Q: What surface of the target does the binder cover? The target is a bacterial Mor transcription activator domain-containing protein, and the binder is a nanobody.

Target sequence: MSDGPPIPAHLQPYVDAMGRQLAVRFFLRFGGAPLYIPENPSSKSALAELIGERAVRRLFEIFDAREARPARIPVDKKWLARQMRHDGEAVLEIARTLHVSDVMVRRYLADKTRDRAQLALNL

Starting nanobody: QVQLQESGGGLVQPGGSLRLSCAASGTLSSYGSQGWYRQAPGKERELVASIDPFDETTYAESVEGRFTISRDNVKNTLYLQMNSLKPEDTAMYYCRDSGRDSWGQGTQVTVSS

Co-folded model of the target and the binder:
């Protein structure tokens, strides 16, 4: 009962703050551009409506503690494709959502480099 | 692959109500939209109502205020509450989960005196 593919380090803060499924939705909505993450979000803000005030505050705390803010929200299409597929999303819909070909989606799904390293560590 | 099955169609008088259900054999997509479409004889299939992953809904102008889409992610079921039905609402109604690229088989709604 795996929760999904291994989480790359640069995505880990987001998954820690909101979980895998909300993080996928967050990356799809805000990925690729700068995003202001306030300490005290309004409950009516688009960010808080998407991920909840608690997740926004967790993100703020994580980045404040690290004294490093990402310039833009990451878009890791390989991880996104693999998580979305793990959650049952159709390959063609993943392709359309990520704006890549279905061939590229299949390549993302076949790439086991990170999974093999993680499996070896668990043995 | 998720299978979708509609139910709740039937014959109803103008002004009446029906509630359509769409039961999924697995989980509804968390990343795509679900929706109800309809097709009357001789017409193209048209979107009736849609609900996105963030619970935002969209309605065709012809049904706005009369129809309500909802989703139960525990039961993996999509609903369409249809009030104040008119003869022009007569059609085959189809459920769709875009993230699963899945369609239901359809359920007939007939509004007639």
């Amino acid at each position: 009962m795996s929760d999904g593919p291994p989480i790359p380090a640069h995505l880990q803060p987001y998954v820690d703050a909101m979980g895998r499924q909300l993080a996928v939705r967050f990356f799809l909505r805000f990925g690729g551009a700068p995003l202001y993450i306030p300490e005290n979000p309004s409950s009516k803000s688009a960010l808080a409506e998407l991920i909840g005030e608690r997740a926004v505050r967790r993100l703020f705390e994580i980045f404040d503690a690290r004294e490093a803010r990402p310039a833009r929200i990451p878009v890791d299409k390989k991880w996104l494709a693999r998580q979305m597929r793990h959650d049952g999303e159709a390959v063609l819909e993943i392709a359309r959502t990520l704006h890549v070909s279905d061939v590229m989606v299949r390549r993302y799904l076949a790439d086991k480099t990170r999974d093999r390293a993680q499996l070896a560590l668990n043995l | 692959q998720v299978q979708l099955q509609e139910s709740g169609g039937g014959l109803v008088q103008p002004g009446g109500s029906l509630r359509l259900s769409c039961a999924a054999s697995g989980t509804l997509s968390s990343y795509g939209s679900q929706g109800w479409y309809r097709q009357a004889p001789g017409k193209e299939r048209e979107l009736v109502a849609s609900i996105d992953p963030f619970d935002e809904t969209t309605y065709a102008e012809s049904v706005e205020g009369r129809f309500t889409i909802s989703r139960d992610n525990v039961k993996n079921t999509l609903y369409l509450q249809m009030n104040s039905l008119k003869p022009e609402d007569t059609a085959m109604y189809y459920c769709r989960d875009s993230g699963r690229d899945s369609w239901g088989q359809g359920t007939q709604v007939t509004v007639s005196s």

A: It covers helical surface around target Val24, Arg25, Leu50 and Met84, along with Asp87 and the loop from Gly88 to Ala90. Numbering runs sequentially along each chain, with no antibody scheme. All structures and binding outcomes here come from computed models, not measurements.

Q: Take Ser30Leu, Tyr31Phe and Arg100Lys together. In CDR1, Ser30 grazes target Arg25, while Tyr31 lies against target Val24, Arg25, Met84, Asp87 and Glu89 and hydrogen-bonds to Asp87. In CDR3, Arg100 hydrogen-bonds to the target backbone at Asp87 and Gly88 and forms a salt bridge with Glu89. Is this mutant predicted to bind less well than the starting design?

A: Yes, less well, and no reliable pose emerges. Phenylalanine lacks tyrosine's hydroxyl and lysine offers fewer hydrogen bonds than arginine, but the three effects cannot be separated.

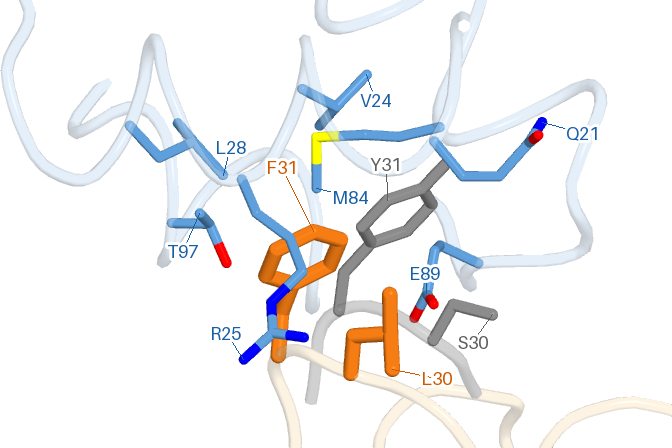
Tyr31Phe and Ser30Leu near target Gln21, Val24, Arg25 and Met84, with old side chains gray, new ones orange and target residues blue. These views use one predicted model apiece and draw its polar contacts as dashes; the text counts only contacts that most of the models share.

Q: Tyr31Leu alone replaces the ring that rests on target Val24, Arg25 and Met84 and bonds to Asp87. Is the forecast better, worse or a tie?

A: Worse, with no trustworthy placement. Leucine is hydrophobic, but probably cannot replace both the broad ring and its hydrogen bond.

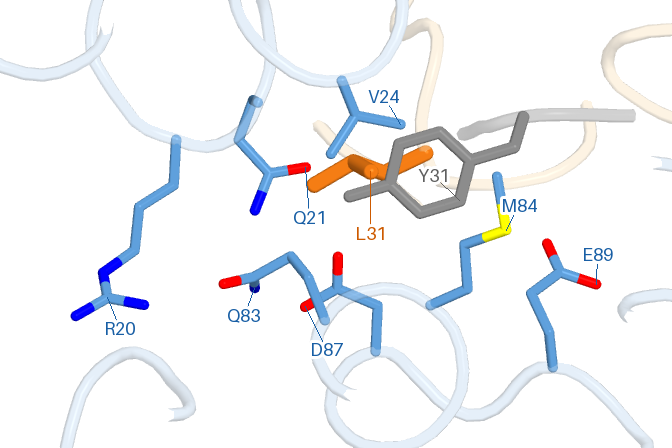
Tyr31Leu with target Val24, Met84, Asp87 and Glu89.

Q: Consider Ser30Asp, Pro53Trp and Gly99Lys. Ser30 and CDR2's Pro53 brush target Arg25, and CDR3's Gly99 makes a backbone-to-backbone hydrogen bond with target Ala90. Would these be expected to hurt the grip?

A: Yes, predicted binding weakens and the pose is uncertain. Added bulk at binder position 53 or 99 could be responsible, though no mutation is isolated.

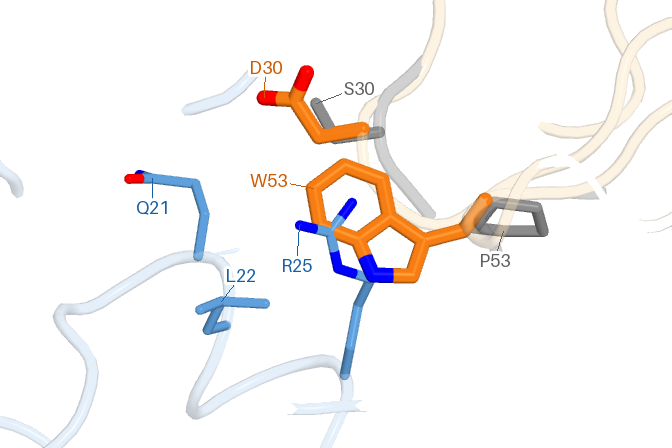
Pro53Trp and Ser30Asp, laid onto the earlier pose, near target Gln21, Leu22 and Arg25.

Q: CDR1's Gly32 just reaches target Glu89. How would Gly32Asp change the modelled interaction?

A: It would weaken it, leaving no dependable pose. A carboxylate beside target Glu89 may be repelled, or any side chain may crowd this spot.

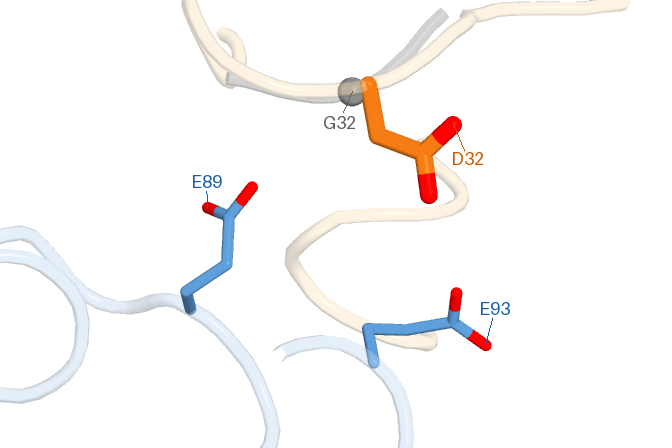
Gly32Asp beside target Glu89 and Glu93.

Q: Gly32Arg, Gly99Trp and Arg100Lys alter three residues facing the target loop: Gly32 by Glu89, Gly99 bonded to Ala90, and Arg100 holding Asp87, Gly88 and Glu89. Should this mutant bind less well, by the predictions?

A: Yes, and it has no convincing placement. Positive charge might seem suited to this acidic patch, but two large side chains replacing glycines may obstruct it. Their individual effects are unknown.

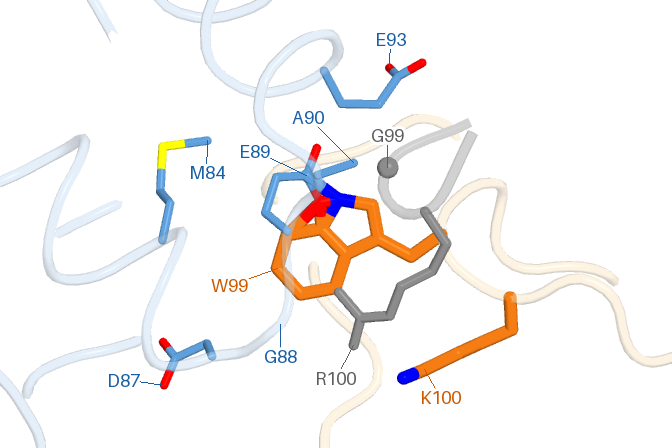
Gly99Trp and Arg100Lys near target Asp87, Gly88, Glu89 and Ala90.

Q: Arg100His alone changes the residue that bonds to the target loop's backbone and pairs with its Glu89. Which predicted label fits: better, worse or tie?

A: Worse, without a reliable pose. Histidine is shorter and mostly neutral, so it probably cannot reproduce arginine's reach and hydrogen bonds.

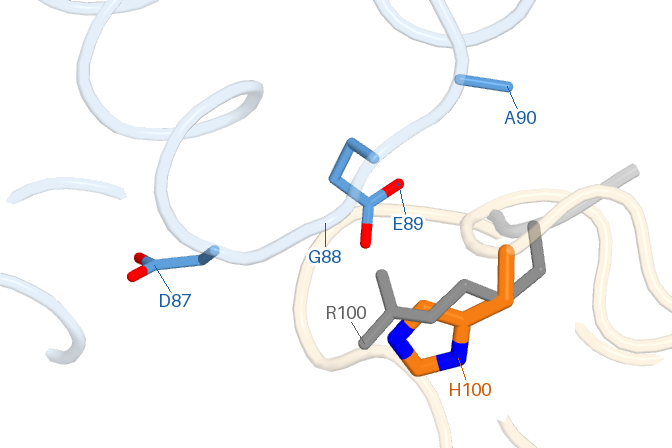
Arg100His next to target Asp87, Gly88, Glu89 and Ala90.

Q: CDR3's Ser98 makes only slight contact with target Glu93. Would Ser98Arg loosen the modelled hold?

A: No, it improves it greatly, and this mutant becomes the current lead. Arg98 lies along target Glu93 and forms a salt bridge with it. That pairing apparently outweighs the like charge of nearby target Arg96.

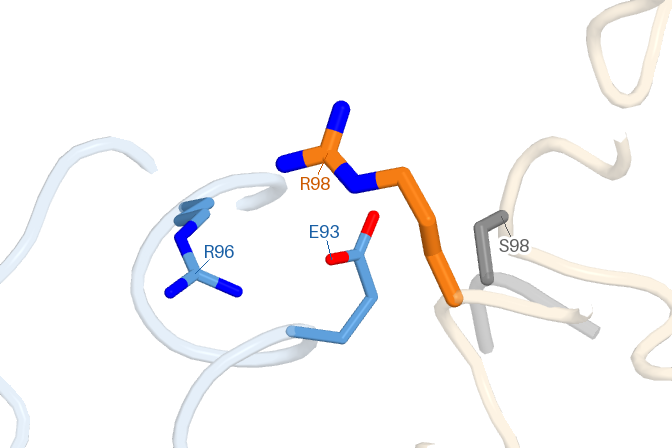
Ser98Arg with target Glu93 and Arg96.

Q: In the current lead, Arg100 rests on target Gly88 and bonds to the backbone of Asp87 and Gly88. What would Arg100Tyr do to the predicted interaction?

A: It would weaken it severely, leaving the pose unresolved. A rigid ring with one hydroxyl seems a poor substitute for a flexible side chain with several hydrogen-bond donors.

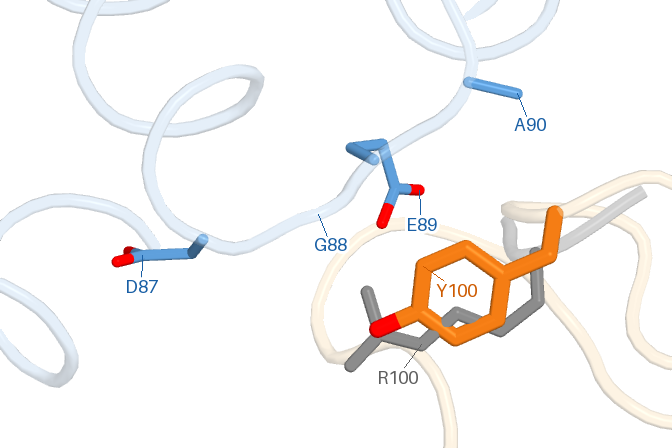
Arg100Tyr, laid onto the earlier pose, near target Asp87, Gly88 and Glu89.

Q: Gly99Asn changes the residue whose backbone bonds to target Ala90. Is it expected to bind less well than the current lead?

A: Yes, far less well, with no credible placement. Asparagine keeps the same backbone groups, so the likely problem is lack of room or a backbone shape that needs glycine.

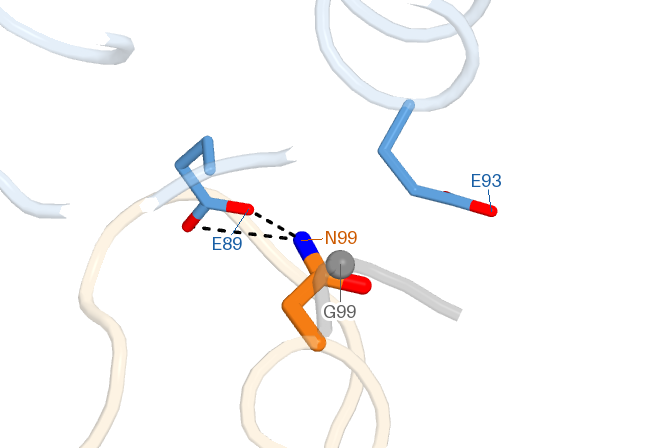
Gly99Asn near target Glu89 and Glu93.

Q: Arg98Glu reverses the charge that pairs with target Glu93 and sits near target Arg96. Does it come out better, worse or tied in the predictions?

A: Worse. Glu98 only skims target Glu93, and the salt bridge is gone. Any attraction to target Arg96 seems insufficient to compensate.

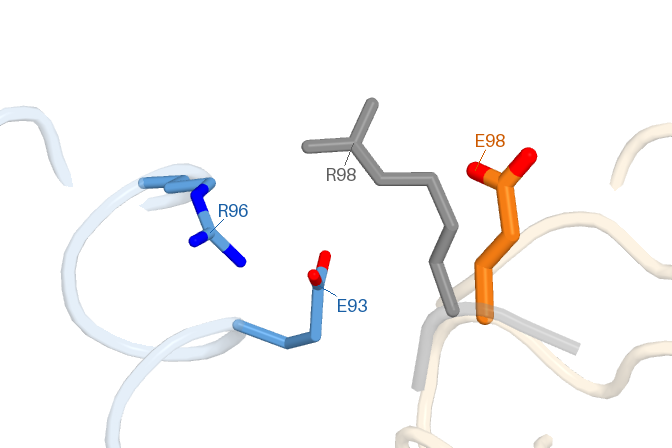
Arg98Glu with target Glu93 and Arg96.

Q: Gly32 now makes a backbone hydrogen bond to target Glu89. Would Gly32Thr be predicted to harm binding?

A: Yes, it weakens it. Thr32 loses that bond and only brushes target Glu89, Glu93 and Thr97. Binder Phe54 also loses its packing on target Arg25, and binder Arg98 is no longer close to target Arg96. Since neutral threonine and charged aspartate both cost binding in the models, crowding is a plausible shared cause.

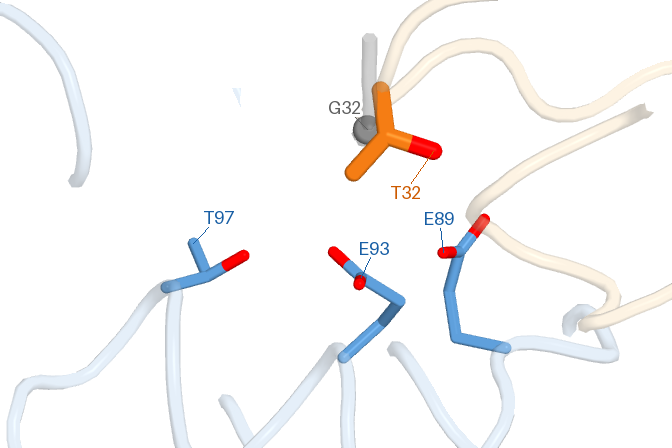
Gly32Thr near target Glu89, Glu93 and Thr97.

Q: Ser30 still just grazes target Arg25. How would Ser30Leu by itself affect the computed interaction?

A: It would strengthen it, so Leu30 joins Arg98 in the current lead. The leucine packs against target Gln21, probably burying surface that serine cannot reach. This hints that the trouble in the earlier mutant containing Ser30Leu came from Tyr31Phe or Arg100Lys, although that mutant also lacked Arg98.

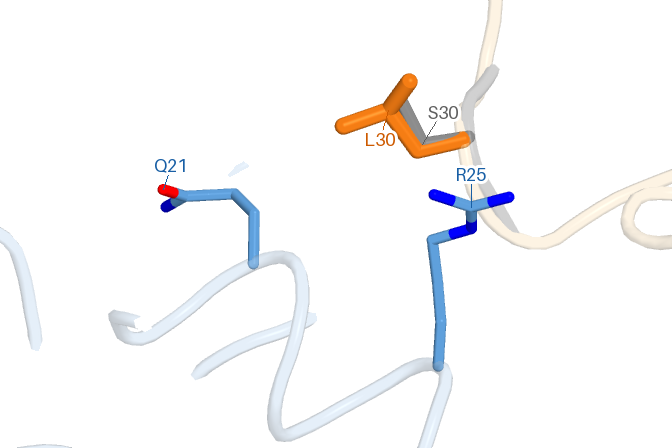
Ser30Leu with target Gln21 and Arg25.

Q: Take Tyr31Gly, Pro53Phe and Gly99Gln. Tyr31 has its original contacts plus target Leu28, Pro53 makes a backbone hydrogen bond to target Arg25, and Gly99 bonds to target Ala90. Is predicted binding poorer than the current lead's?

A: Yes, far poorer, and no pose can be trusted. Removing the tyrosine ring and enlarging Gly99 are both plausible causes, while the effect of Pro53Phe cannot be read.

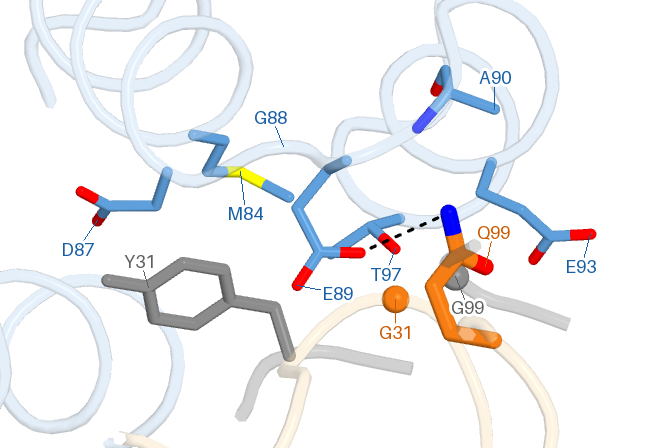
Tyr31Gly and Gly99Gln near target Met84, Asp87, Glu89 and Ala90.

Q: Gly99Lys alone puts a positive charge on the residue bonded to target Ala90. Is the prediction better, worse or a tie?

A: Much worse, with no dependable placement. Despite the target's nearby acids, lysine fares like asparagine, suggesting that space or backbone shape matters more than charge here.

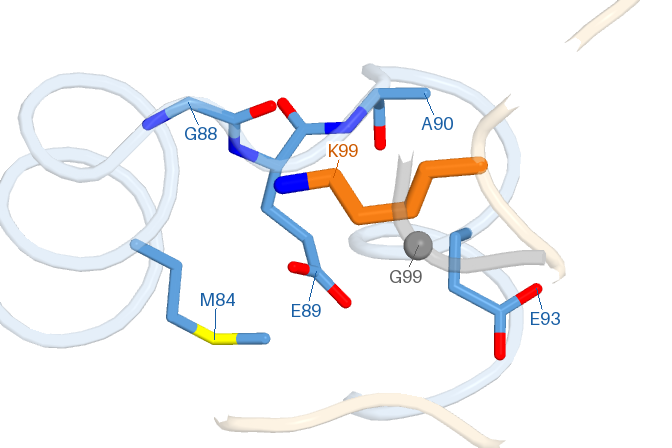
Gly99Lys, laid onto the earlier pose, near target Glu89, Ala90 and Glu93.

Q: Arg98Asn removes the charge that pairs with target Glu93 and lies close to target Arg96. Would the modelled grip suffer?

A: Yes, it weakens. Asn98 hardly contacts target Glu93, and binder Phe54 loses its packing on target Arg25. Serine, glutamate and asparagine all trail arginine here, consistent with a need for length and positive charge.

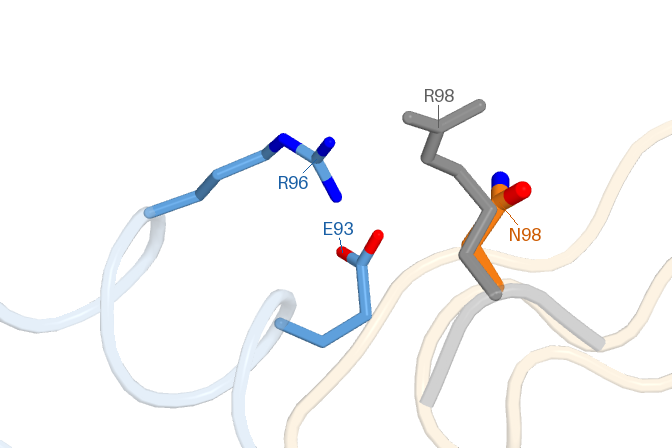
Arg98Asn with target Glu93 and Arg96.

Q: With Leu30 present, Arg100 rests on target Gly88, bonds to the backbone of Asp87 and Gly88, and pairs with Glu89. How would Arg100Tyr alter the predicted interaction in this setting?

A: It would weaken it sharply. Tyr100 still lies against target Gly88, but the hydrogen bonds and salt bridge disappear. Packing alone does not seem enough.

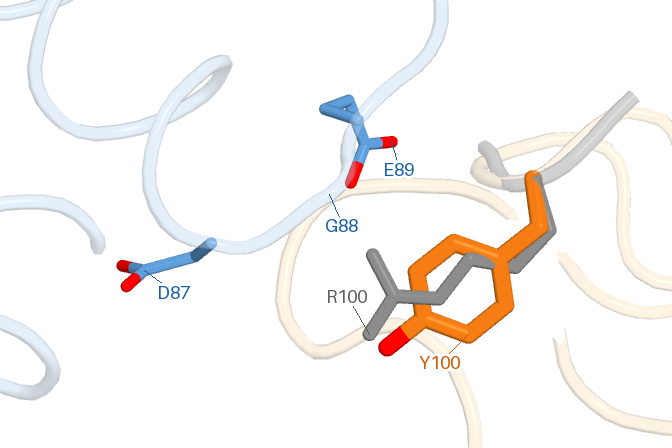
Arg100Tyr with target Asp87, Gly88 and Glu89.

Q: Consider Ser33Thr, Phe54Trp and Gly99Tyr. CDR1's Ser33 has no consistent target contact, CDR2's Phe54 nestles against target Arg25, Leu28, Arg29 and Leu50, and Gly99 bonds to target Ala90. Would this mutant be expected to bind less well?

A: Yes, far less well, with the pose left uncertain. Given the single mutations at Gly99, tyrosine there could account for it, so little is learned about the other two.

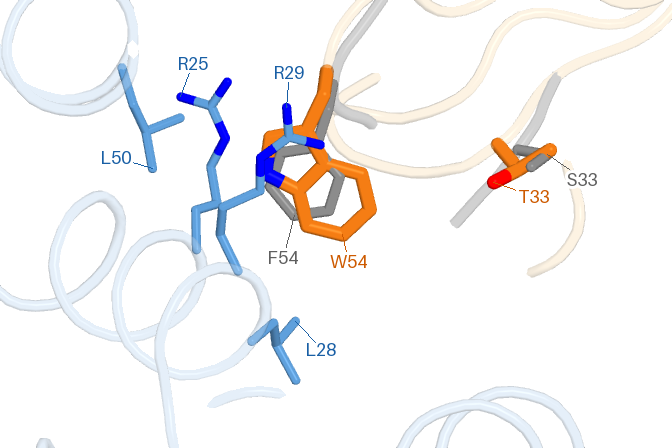
Phe54Trp and Ser33Thr, laid onto the earlier pose, near target Arg25, Leu28, Arg29 and Leu50.

Q: Now take Ser33Pro, Pro53Met and Asp55Gly. Ser33 and CDR2's Asp55 make no lasting target contact, while Pro53's backbone bonds to target Arg25. Is the forecast better, worse or a tie?

A: Better, and all three enter the current lead. Met53 packs against target Arg25 and Leu28, Pro33 brushes target Glu93, and Gly55 stays out of steady contact. Binder Arg98 gains packing on target Glu93, while binder Tyr31 loses it on target Leu28. Flexible methionine may fit well against the helix, but altered loop shapes could also contribute, so no single mutation earns the credit.

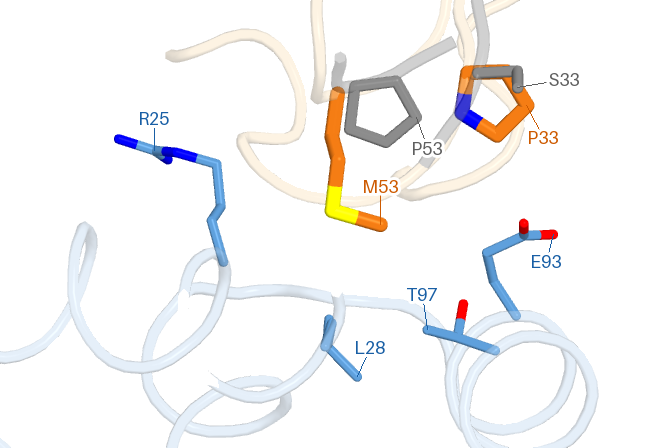
Pro53Met and Ser33Pro with target Arg25, Leu28, Glu93 and Thr97.

Q: Which design is best overall?

A: That last mutant, carrying Ser30Leu, Ser33Pro, Pro53Met, Asp55Gly and Ser98Arg. It is predicted to bind far better than the starting nanobody, with a confidently modelled interface.

Final sequence: QVQLQESGGGLVQPGGSLRLSCAASGTLSLYGPQGWYRQAPGKERELVASIDMFGETTYAESVEGRFTISRDNVKNTLYLQMNSLKPEDTAMYYCRDRGRDSWGQGTQVTVSS

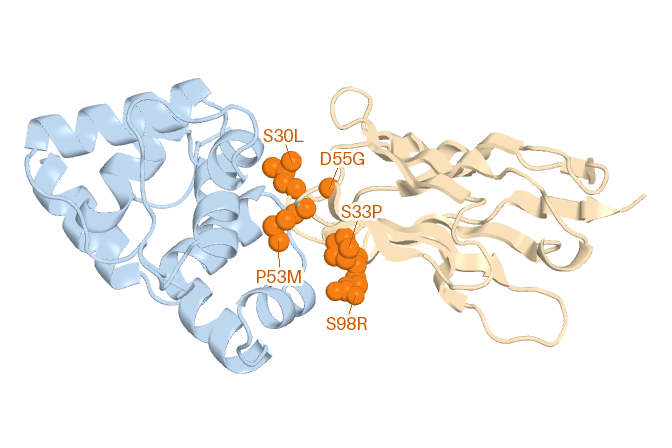
The whole final complex, with the target pale blue, the binder pale orange and side chains that differ from the start as orange spheres.

Q: What does this target want from a binder?

A: Around the target loop, the predictions favor close backbone contact flanked by arginines. Binder Gly32 and Gly99 bond through their backbones to target Glu89 and Ala90. Binder Arg100 bonds to the backbone of target Asp87 and Gly88, and binder Arg98 pairs with target Glu93. Binder Ser29 adds a hydrogen bond to target Glu89, though it is never varied.

On the helices, they favor binder Tyr31, whose ring covers target Val24, Arg25 and Met84 while it bonds to Asp87, and binder Leu30 against target Gln21. The best model also has binder Met53 on target Arg25 and Leu28, binder Phe54 on target Arg25, Arg29 and Leu50, and binder Glu56 paired with target Arg29, though none of these three is tested alone.

The predictions argue against adding side chains at Gly32 or Gly99, replacing Tyr31 or Arg100, and putting a short neutral or acidic residue at binder position 98.